Biochemist: The target is an AraC-family transcriptional regulator from Pseudomonadota, and the starting design is a 70-residue minibinder.

Target: MAMQVARRLVVFVKRPGGQSQFSAALAAQTSAGGAFDGLHGWMASNLNGDLSVERLAEEARMSPRNFARRYVDEVGRTPAKTVSAMRLEAASRALAESRRPLKRIALDCGFGSEQNLRRAFVRSFGVLPLDYRERFASALR

Starting design: NPEERFEELAEQFETLAERAVEKGNIERADKIRAALEFFQKRFQAAGNEESMEGLIALLQQALEYFQQNQ

Structure prediction before any mutation:
């Protein structure tokens, strides 16, 4: 007679839920008010382009100073931090869903270079992009 | 709380490994478990909550991808 130790642990562990709430794009979309939902959609479609505070303010039809202040008040983080998070989410998705080289992913997602992507990925996630691809994305495919 | 969130993810990945075993894919199950052990060590070594939340978000995205492509 063998009792699964993992089964006992699973019985007391919480159900999965709200997992998508930690997505950078989804977190930005679920911010209270929704005042910048249109801007966030546009940013997600333009990751490899100019997403400077000046360009975002222009897209939001505000002065840069007013935009930056209002964005932090409404969203809870700076525009630059949101841009970085969206780019990293797109990169992690490309690592999981494709076999594109890291250099290509960095360009497509707006990092400019593989080195920039690696540095940002480690700073935000604590792991190298290729470690993620090789250990989790490959295992899960 | 990040520790609870990470433990929930770890259980879901263990479920994936168990399913791989049921399908006879022992090599896949071993890879899933080895990858989980690697990321558990990095989660424990994370020096701040922002790094913990980032790792949780990354692993959650990977889990969602696998569940959609089963």
């Amino acid at each position: 007679m063998a009792m699964q130790v993992a089964r006992r642990l699973v019985v007391f562990v919480k159900r999965p839920g709200g997992q998508s709430q930690f997505s950078a794009a989804l977190a930005a979309q679920t911010s209270a008010g929704g005042a910048f939902d249109g801007l966030h959609g546009w940013m997600a479609s333009n990751l490899n382009g100019d997403l400077s505070v000046e360009r975002l303010a222009e897209e939001a039809r505000m002065s840069p100073r007013n935009f930056a202040r209002r964005y932090v008040d409404e969203v809870g983080r700076t525009p630059a931090k949101t841009v970085s998070a969206m780019r990293l989410e797109a990169a992690s998705r490309a690592l999981a869903e494709s076999r594109r080289p890291l250099k290509r992913i960095a360009l497509d997602c707006g990092f400019g270079s593989e080195q920039n992507l690696r540095r940002a990925f480690v700073r935000s996630f604590g792991v190298l992009p290729l470690d993620y691809r090789e250990r989790f994305a490959s295992a899960l495919r | 709380n990040p520790e609870e969130r990470f433990e929930e993810l770890a259980e879901q990945f263990e479920t994936l490994a168990e399913r791989a075993v049921e399908k006879g894919n022992i090599e896949r199950a071993d890879k899933i478990r080895a990858a989980l052990e690697f990321f558990q060590k990095r989660f424990q070594a994370a020096g701040n909550e922002e790094s913990m939340e980032g790792l949780i978000a990354l692993l959650q995205q990977a889990l969602e991808y696998f569940q959609q492509n089963q």

How does the binder sit?

Structural biologist: Its second and third helices face the target. Binder F38, F39 and L58 cover a largely hydrophobic patch that includes target F125, V127 and Y132, while binder Q61 hydrogen-bonds to target S92 and the E89 backbone. All structures and binding effects here are computed, and none has been tested experimentally. Each design is compared with the reference, the best so far, and only an improvement carries its substitutions forward.

Biochemist: What do E11→Y, E53→D, L55→N and L59→F do together? Of these binder residues, only L55 reaches the target, grazing its S124, F125 and V127.

Structural biologist: Computed binding goes down sharply. No reliable bound arrangement emerges, so contacts cannot tell us which substitution is responsible.

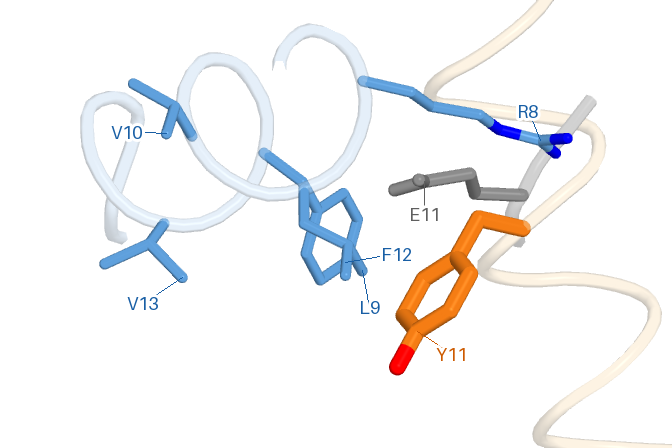
E11→Y near target R8, F12 and V13, with the old side chain gray, the new one orange and target residues blue. In every panel, a dashed line is a polar contact in that particular model; the text counts only contacts that most of the models share.

Biochemist: And Q60→R, at a helix 3 position with no lasting target contact?

Structural biologist: It is predicted to be neutral. The binder shifts, but arginine finds no steady partner either.

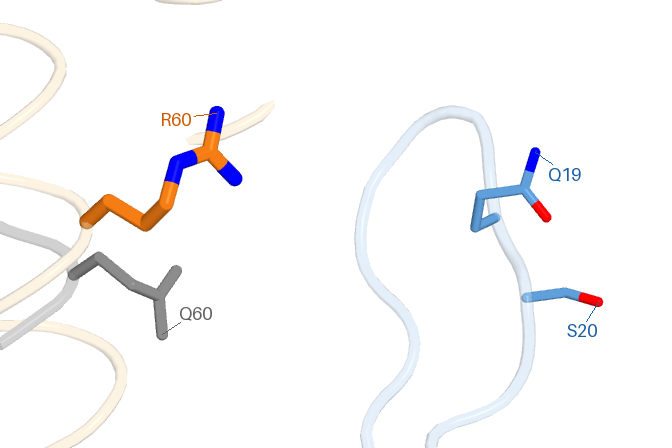
Q60→R near target Q19 and S20.

Biochemist: A62, on helix 3, brushes target Y132 and L140. What about A62→M?

Structural biologist: Computed binding is about level. Methionine rests against target Y132, R135 and F136. Binder Q61 gains a hydrogen bond to target Y132, while binder R42 loses one to the target G126 backbone, so gains and losses may cancel.

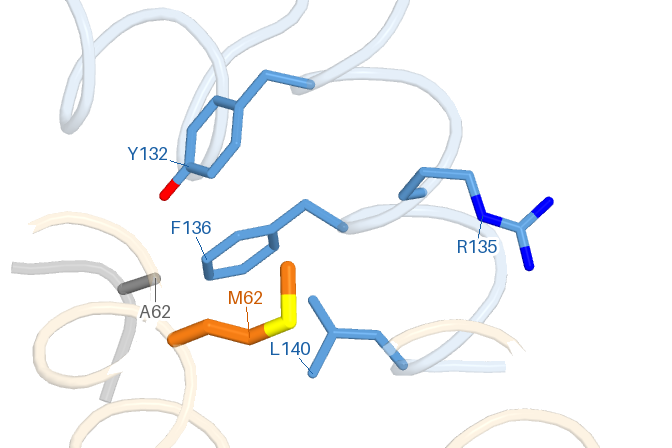
A62→M with target Y132, R135, F136 and L140.

Biochemist: Take R5→Q and E11→R on helix 1, with S51→Q and Q60→R on helix 3. Only S51 has any contact beforehand, a light one with target R123 and S124.

Structural biologist: Computed binding goes up substantially, and this design becomes the reference. Q51 lies against target F125, R60 grazes target R8, and binder Q61 adds a hydrogen bond to the target R93 backbone. Q5 and R11 find no steady partners. The longer reach at 51 may help, but no substitution can be credited alone.

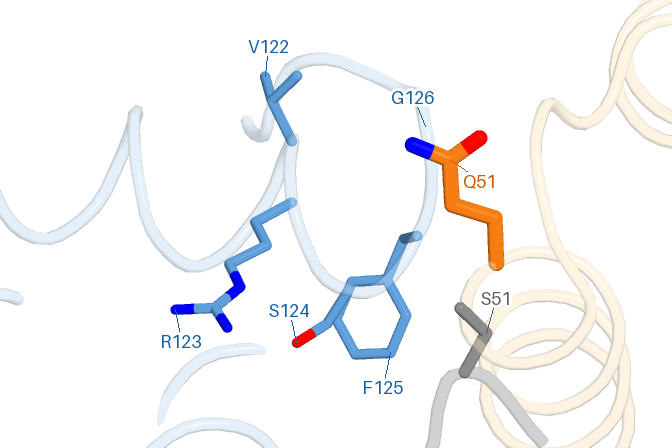
S51→Q beside target R123, S124 and F125.

Biochemist: What does A34→D do on helix 2, where alanine has no regular target partner?

Structural biologist: The prediction is neutral. The binder moves, but aspartate also stays clear of the target, which probably explains the tolerance.

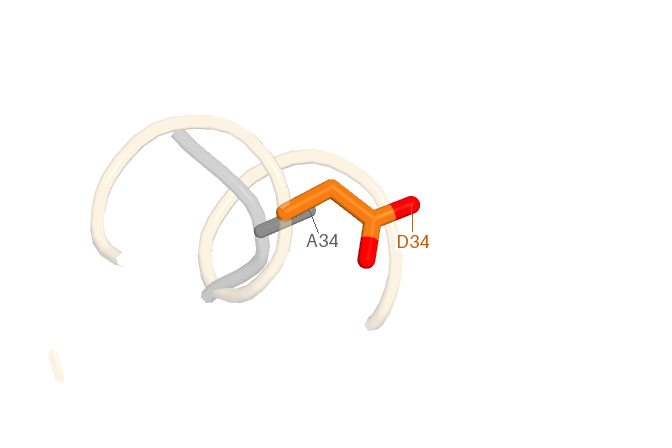
A34→D, with no target residue close enough to draw.

Biochemist: How about F13→Y, L55→F, L59→Y and Q70→L? In the reference, F13 and L59 contact target F136, L55 meets target F125, and the terminal Q70 skims target L140.

Structural biologist: The set is predicted to be strongly deleterious. F55 spreads across target F125, G126 and V127, but the other three lose their contacts, and binder Q61 loses its bond to the target R93 backbone. The tyrosine hydroxyls may suit target F136 poorly, though their effect is not isolated.

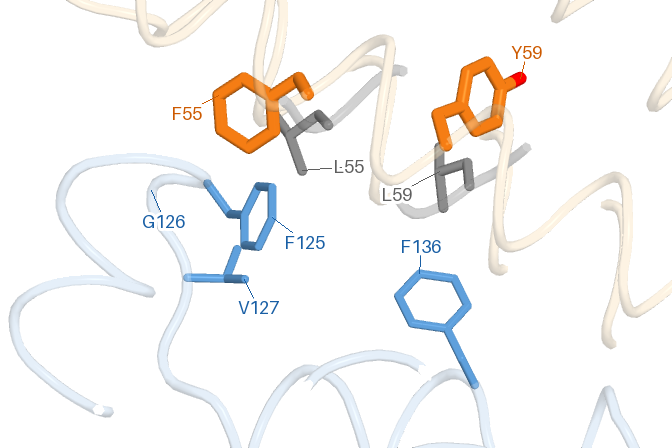
L55→F and L59→Y with target F125, G126, V127 and F136.

Biochemist: Consider F39→W, E53→Y, Q61→F and Q70→W. F39 touches target Y132 and F136, Q61 hydrogen-bonds to target E89, S92 and R93, Q70 brushes target L140, and E53 has no steady partner.

Structural biologist: Computed binding goes down. W39 meets target V127 and Y132, F61 meets target F22, R93 and F136, and the other two make no lasting contact. Phenylalanine cannot supply glutamine's hydrogen bonds, one plausible cost among these changes.

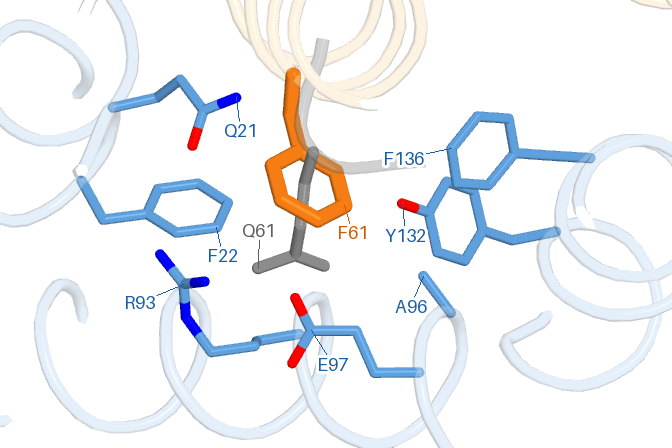
Q61→F among target F22, R93 and F136.

Biochemist: Y65, on helix 3, leans on target E97. What follows from Y65→W?

Structural biologist: Computed binding hardly moves. Tryptophan hydrogen-bonds to target E97 and reaches L140, but binder R42 loses its bond to the target G126 backbone, perhaps offsetting the gain.

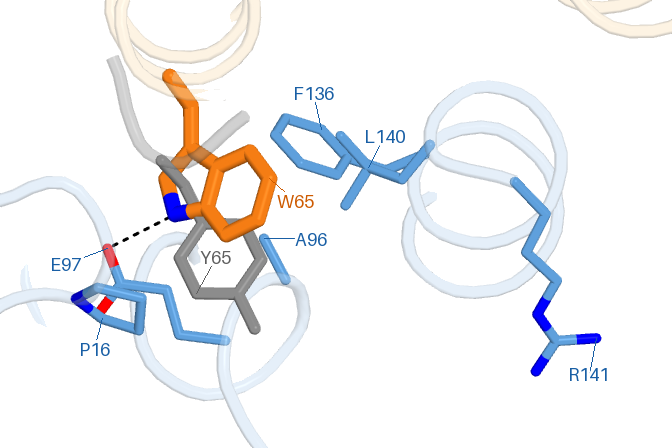
Y65→W near target E97 and L140.

Biochemist: F38, on helix 2, lies against target V127 and R135. What about F38→W?

Structural biologist: It is predicted to be beneficial and joins the reference. Tryptophan keeps both partners and adds target Y132, so its larger ring probably covers the patch better. As the binder shifts, its E50 forms a salt bridge with target R123, while its R42 and Q61 lose bonds to the backbones of target G126 and E89.

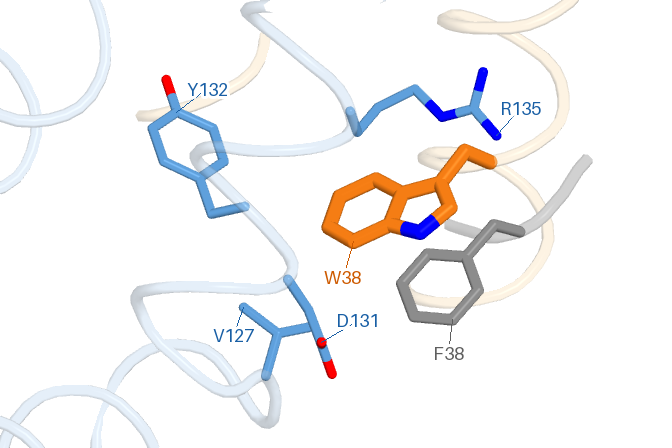
F38→W with target V127, Y132 and R135.

Biochemist: A62 now touches target F136. How does A62→V fare?

Structural biologist: Computed binding goes up, so V62 is carried forward. Valine stays on target F136, joined by binder W38 and F39, and the binder A34 backbone hydrogen-bonds to target R135. Binder Q61 and Y65 give up some packing. A little added hydrophobic bulk seems to settle both helices around the target's ring.

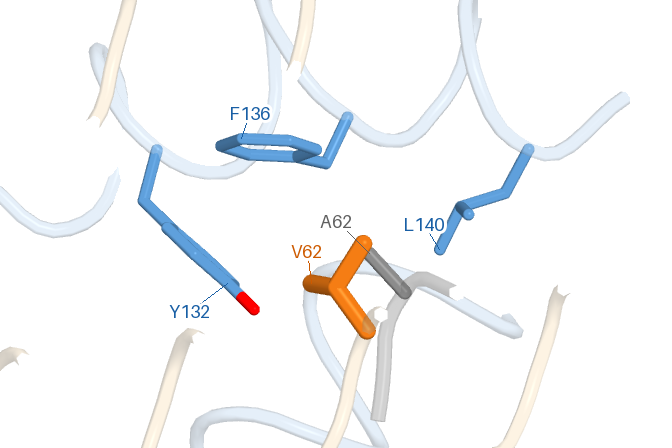
A62→V with target Y132, F136 and L140.

Biochemist: What of E8→L, A34→Q, R60→Y and E64→L? A34 has that backbone bond, E64 contacts target K14, and the others lack steady partners.

Structural biologist: Together they are predicted to be neutral. L8 reaches target R15, Y60 meets target F12, F22 and S23, Q34 keeps the bond, and L64 loses contact. The added packing may merely offset losses.

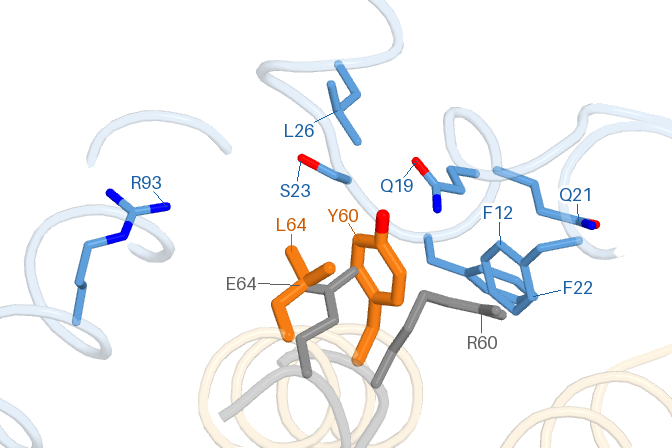
R60→Y and E64→L near target F12, F22 and S23.

Biochemist: And A35→G, where the helix 2 alanine rests on target F136?

Structural biologist: Computed binding stays about the same. Glycine only grazes that ring, suggesting that the methyl group contributes little.

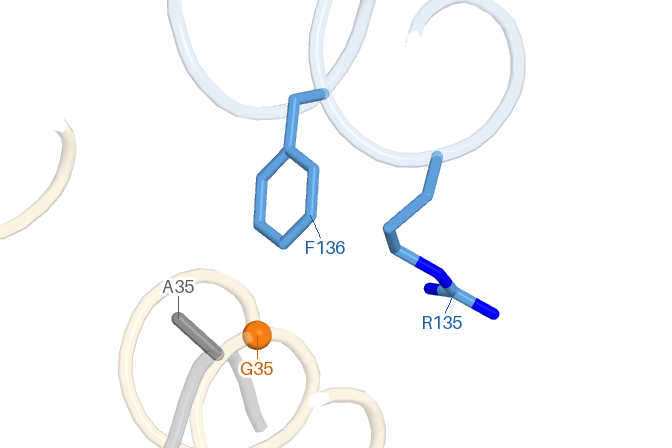
A35→G beside target R135 and F136.

Biochemist: Suppose K31→E, A34→I, L58→K and R60→N come together. K31 skims target S138, A139 and R141, A34 bonds to target R135, L58 sits against target F125 and Y132, and R60 has no steady partner.

Structural biologist: Computed binding goes down steeply, and the binder cannot be placed with confidence. Putting lysine's charge against two aromatic rings is a likely cost, but the other substitutions may contribute.

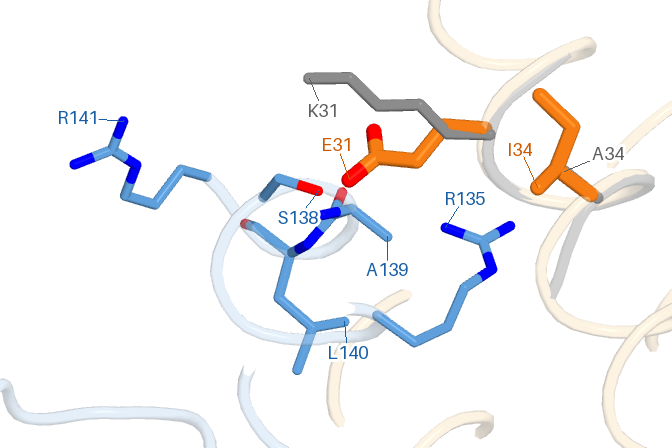
K31→E and A34→I, laid onto the earlier design's pose, near target R135, S138, A139 and R141.

Biochemist: What does A34→D do in this reference, with the alanine backbone bonded to target R135?

Structural biologist: Again the prediction is neutral. The bond survives a shift of the binder, presumably because it needs no particular side chain, and aspartate adds no salt bridge.

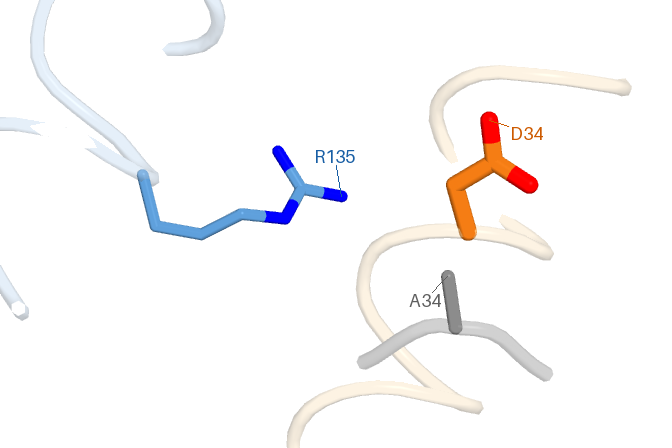
A34→D beside target R135.

Biochemist: How about L58→I alone, on helix 3 against target F125 and Y132?

Structural biologist: It is predicted to be strongly deleterious. Isoleucine keeps both partners, but the binder shifts: its V62 leaves target F136, although its Q61 regains the bond to the target E89 backbone. The side chains are equal in size, so branching nearer the backbone probably spoils the fit.

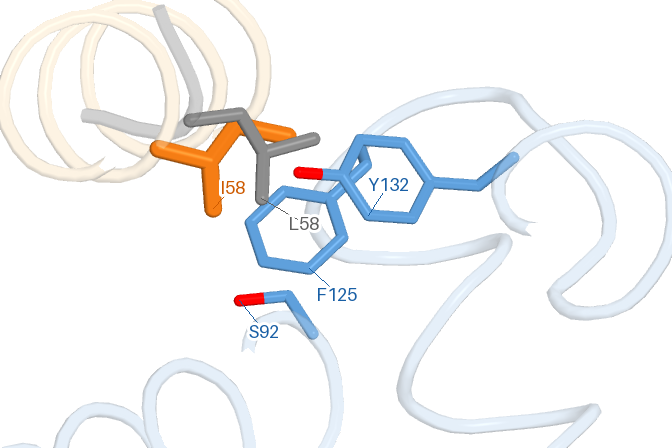
L58→I with target S92, F125 and Y132.

Biochemist: W38 spans target V127, Y132, R135 and F136. What happens with W38→Y?

Structural biologist: Computed binding goes down. Tyrosine retains only target R135. Binder A34 loses its backbone bond and binder Q51 leaves target F125, though V62 gains target L140. The smaller ring apparently cannot bridge the patch.

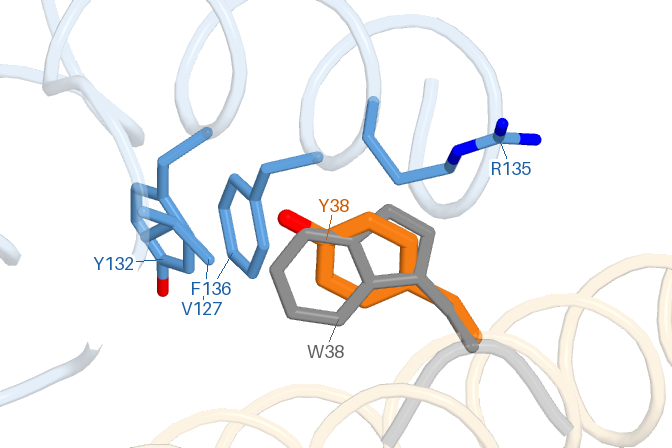
W38→Y with target V127, Y132, R135 and F136.

Biochemist: And Q68→A, near the end of helix 3, where glutamine touches target K14?

Structural biologist: Computed binding is essentially unchanged. The contact disappears, so it is probably dispensable.

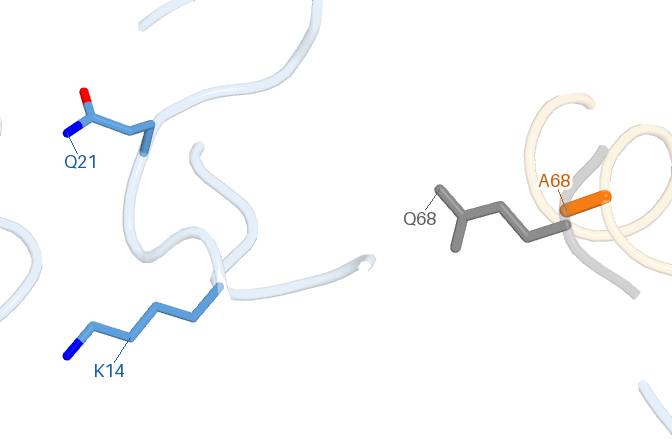
Q68→A near target K14 and Q21.

Biochemist: Q51 lies on target F125 and G126. What about Q51→N?

Structural biologist: That is predicted to be neutral. The shorter amide still reaches target F125, which may suffice. Binder E50 loses its salt bridge to target R123 at no evident cost.

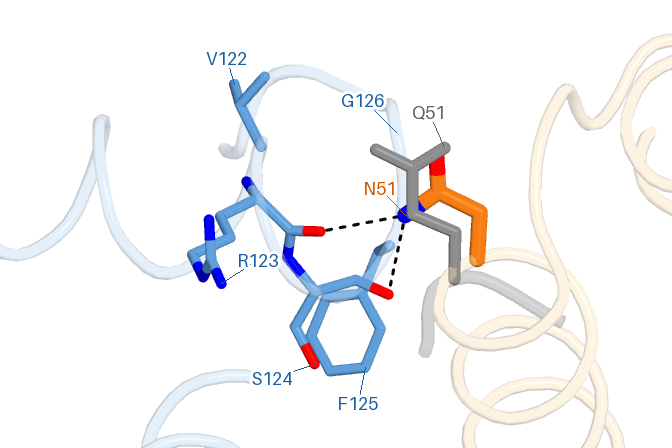
Q51→N beside target R123, F125 and G126.

Biochemist: What do A34→V, F39→Q, E64→F and Y65→L do? The old residues contact target R135, F136, K14 and L140 respectively, with A34 and Y65 making hydrogen bonds.

Structural biologist: Computed binding goes down a long way. Both bonds vanish. V34 only grazes target R135, Q39 stays on target F136, F64 brushes target S20 to F22 and R93, and L65 meets target E97 and L140. New packing elsewhere does not compensate. The lost bonds and a polar side chain at 39 are plausible causes that cannot be separated.

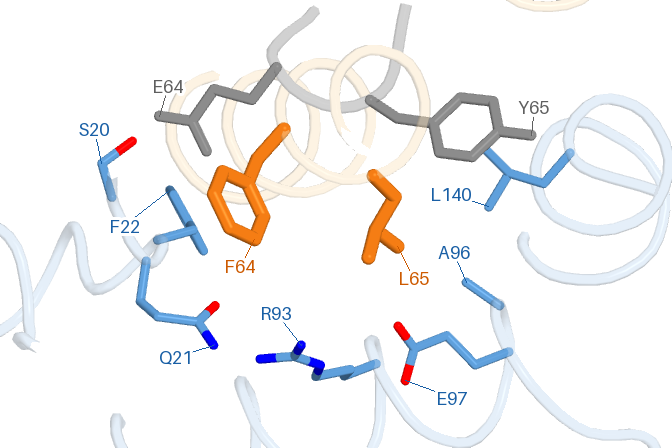
E64→F and Y65→L near target F22, R93, E97 and L140.

Biochemist: Which design is best overall?

Structural biologist: The one carrying R5→Q, E11→R, F38→W, S51→Q, Q60→R and A62→V. Its computed binding is far above that of the start, and its interface is predicted with confidence.

Its sequence is: NPEEQFEELARQFETLAERAVEKGNIERADKIRAALEWFQKRFQAAGNEEQMEGLIALLRQVLEYFQQNQ

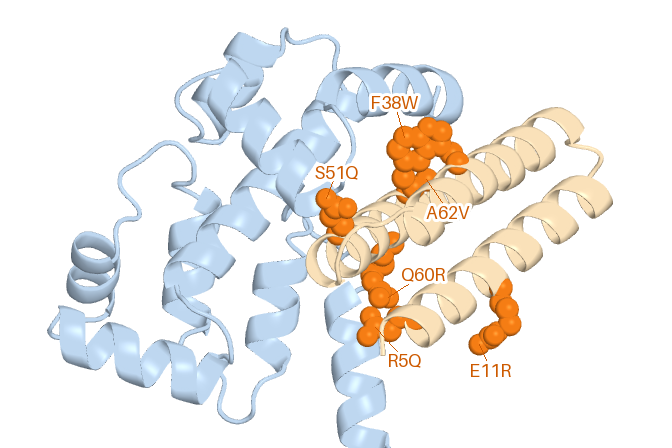
The whole final complex, with the target pale blue, the binder pale orange and side chains that differ from the start as orange spheres.

Biochemist: So what does this target want from a binder?

Structural biologist: The predictions favor closely fitted hydrophobic cover over target F125, V127, Y132 and F136. On the binder, that means tryptophan at 38 over phenylalanine or tyrosine, leucine at 58, and valine at 62, where methionine brings no gain in an earlier background.

Around that core, they favor keeping binder F39 on target F136, Q61 hydrogen-bonded to target S92, Y65 on target L140, and either amide at 51 against target F125, although the evidence for these comes mostly from combined substitutions. Binder positions 34, 35, 60 and 68 tolerate the single changes examined.

The predictions argue against isoleucine at 58 and a smaller ring at 38, and more tentatively against charged or polar replacements at 39, 55 and 58. Extra contacts at the rim do not by themselves raise computed binding.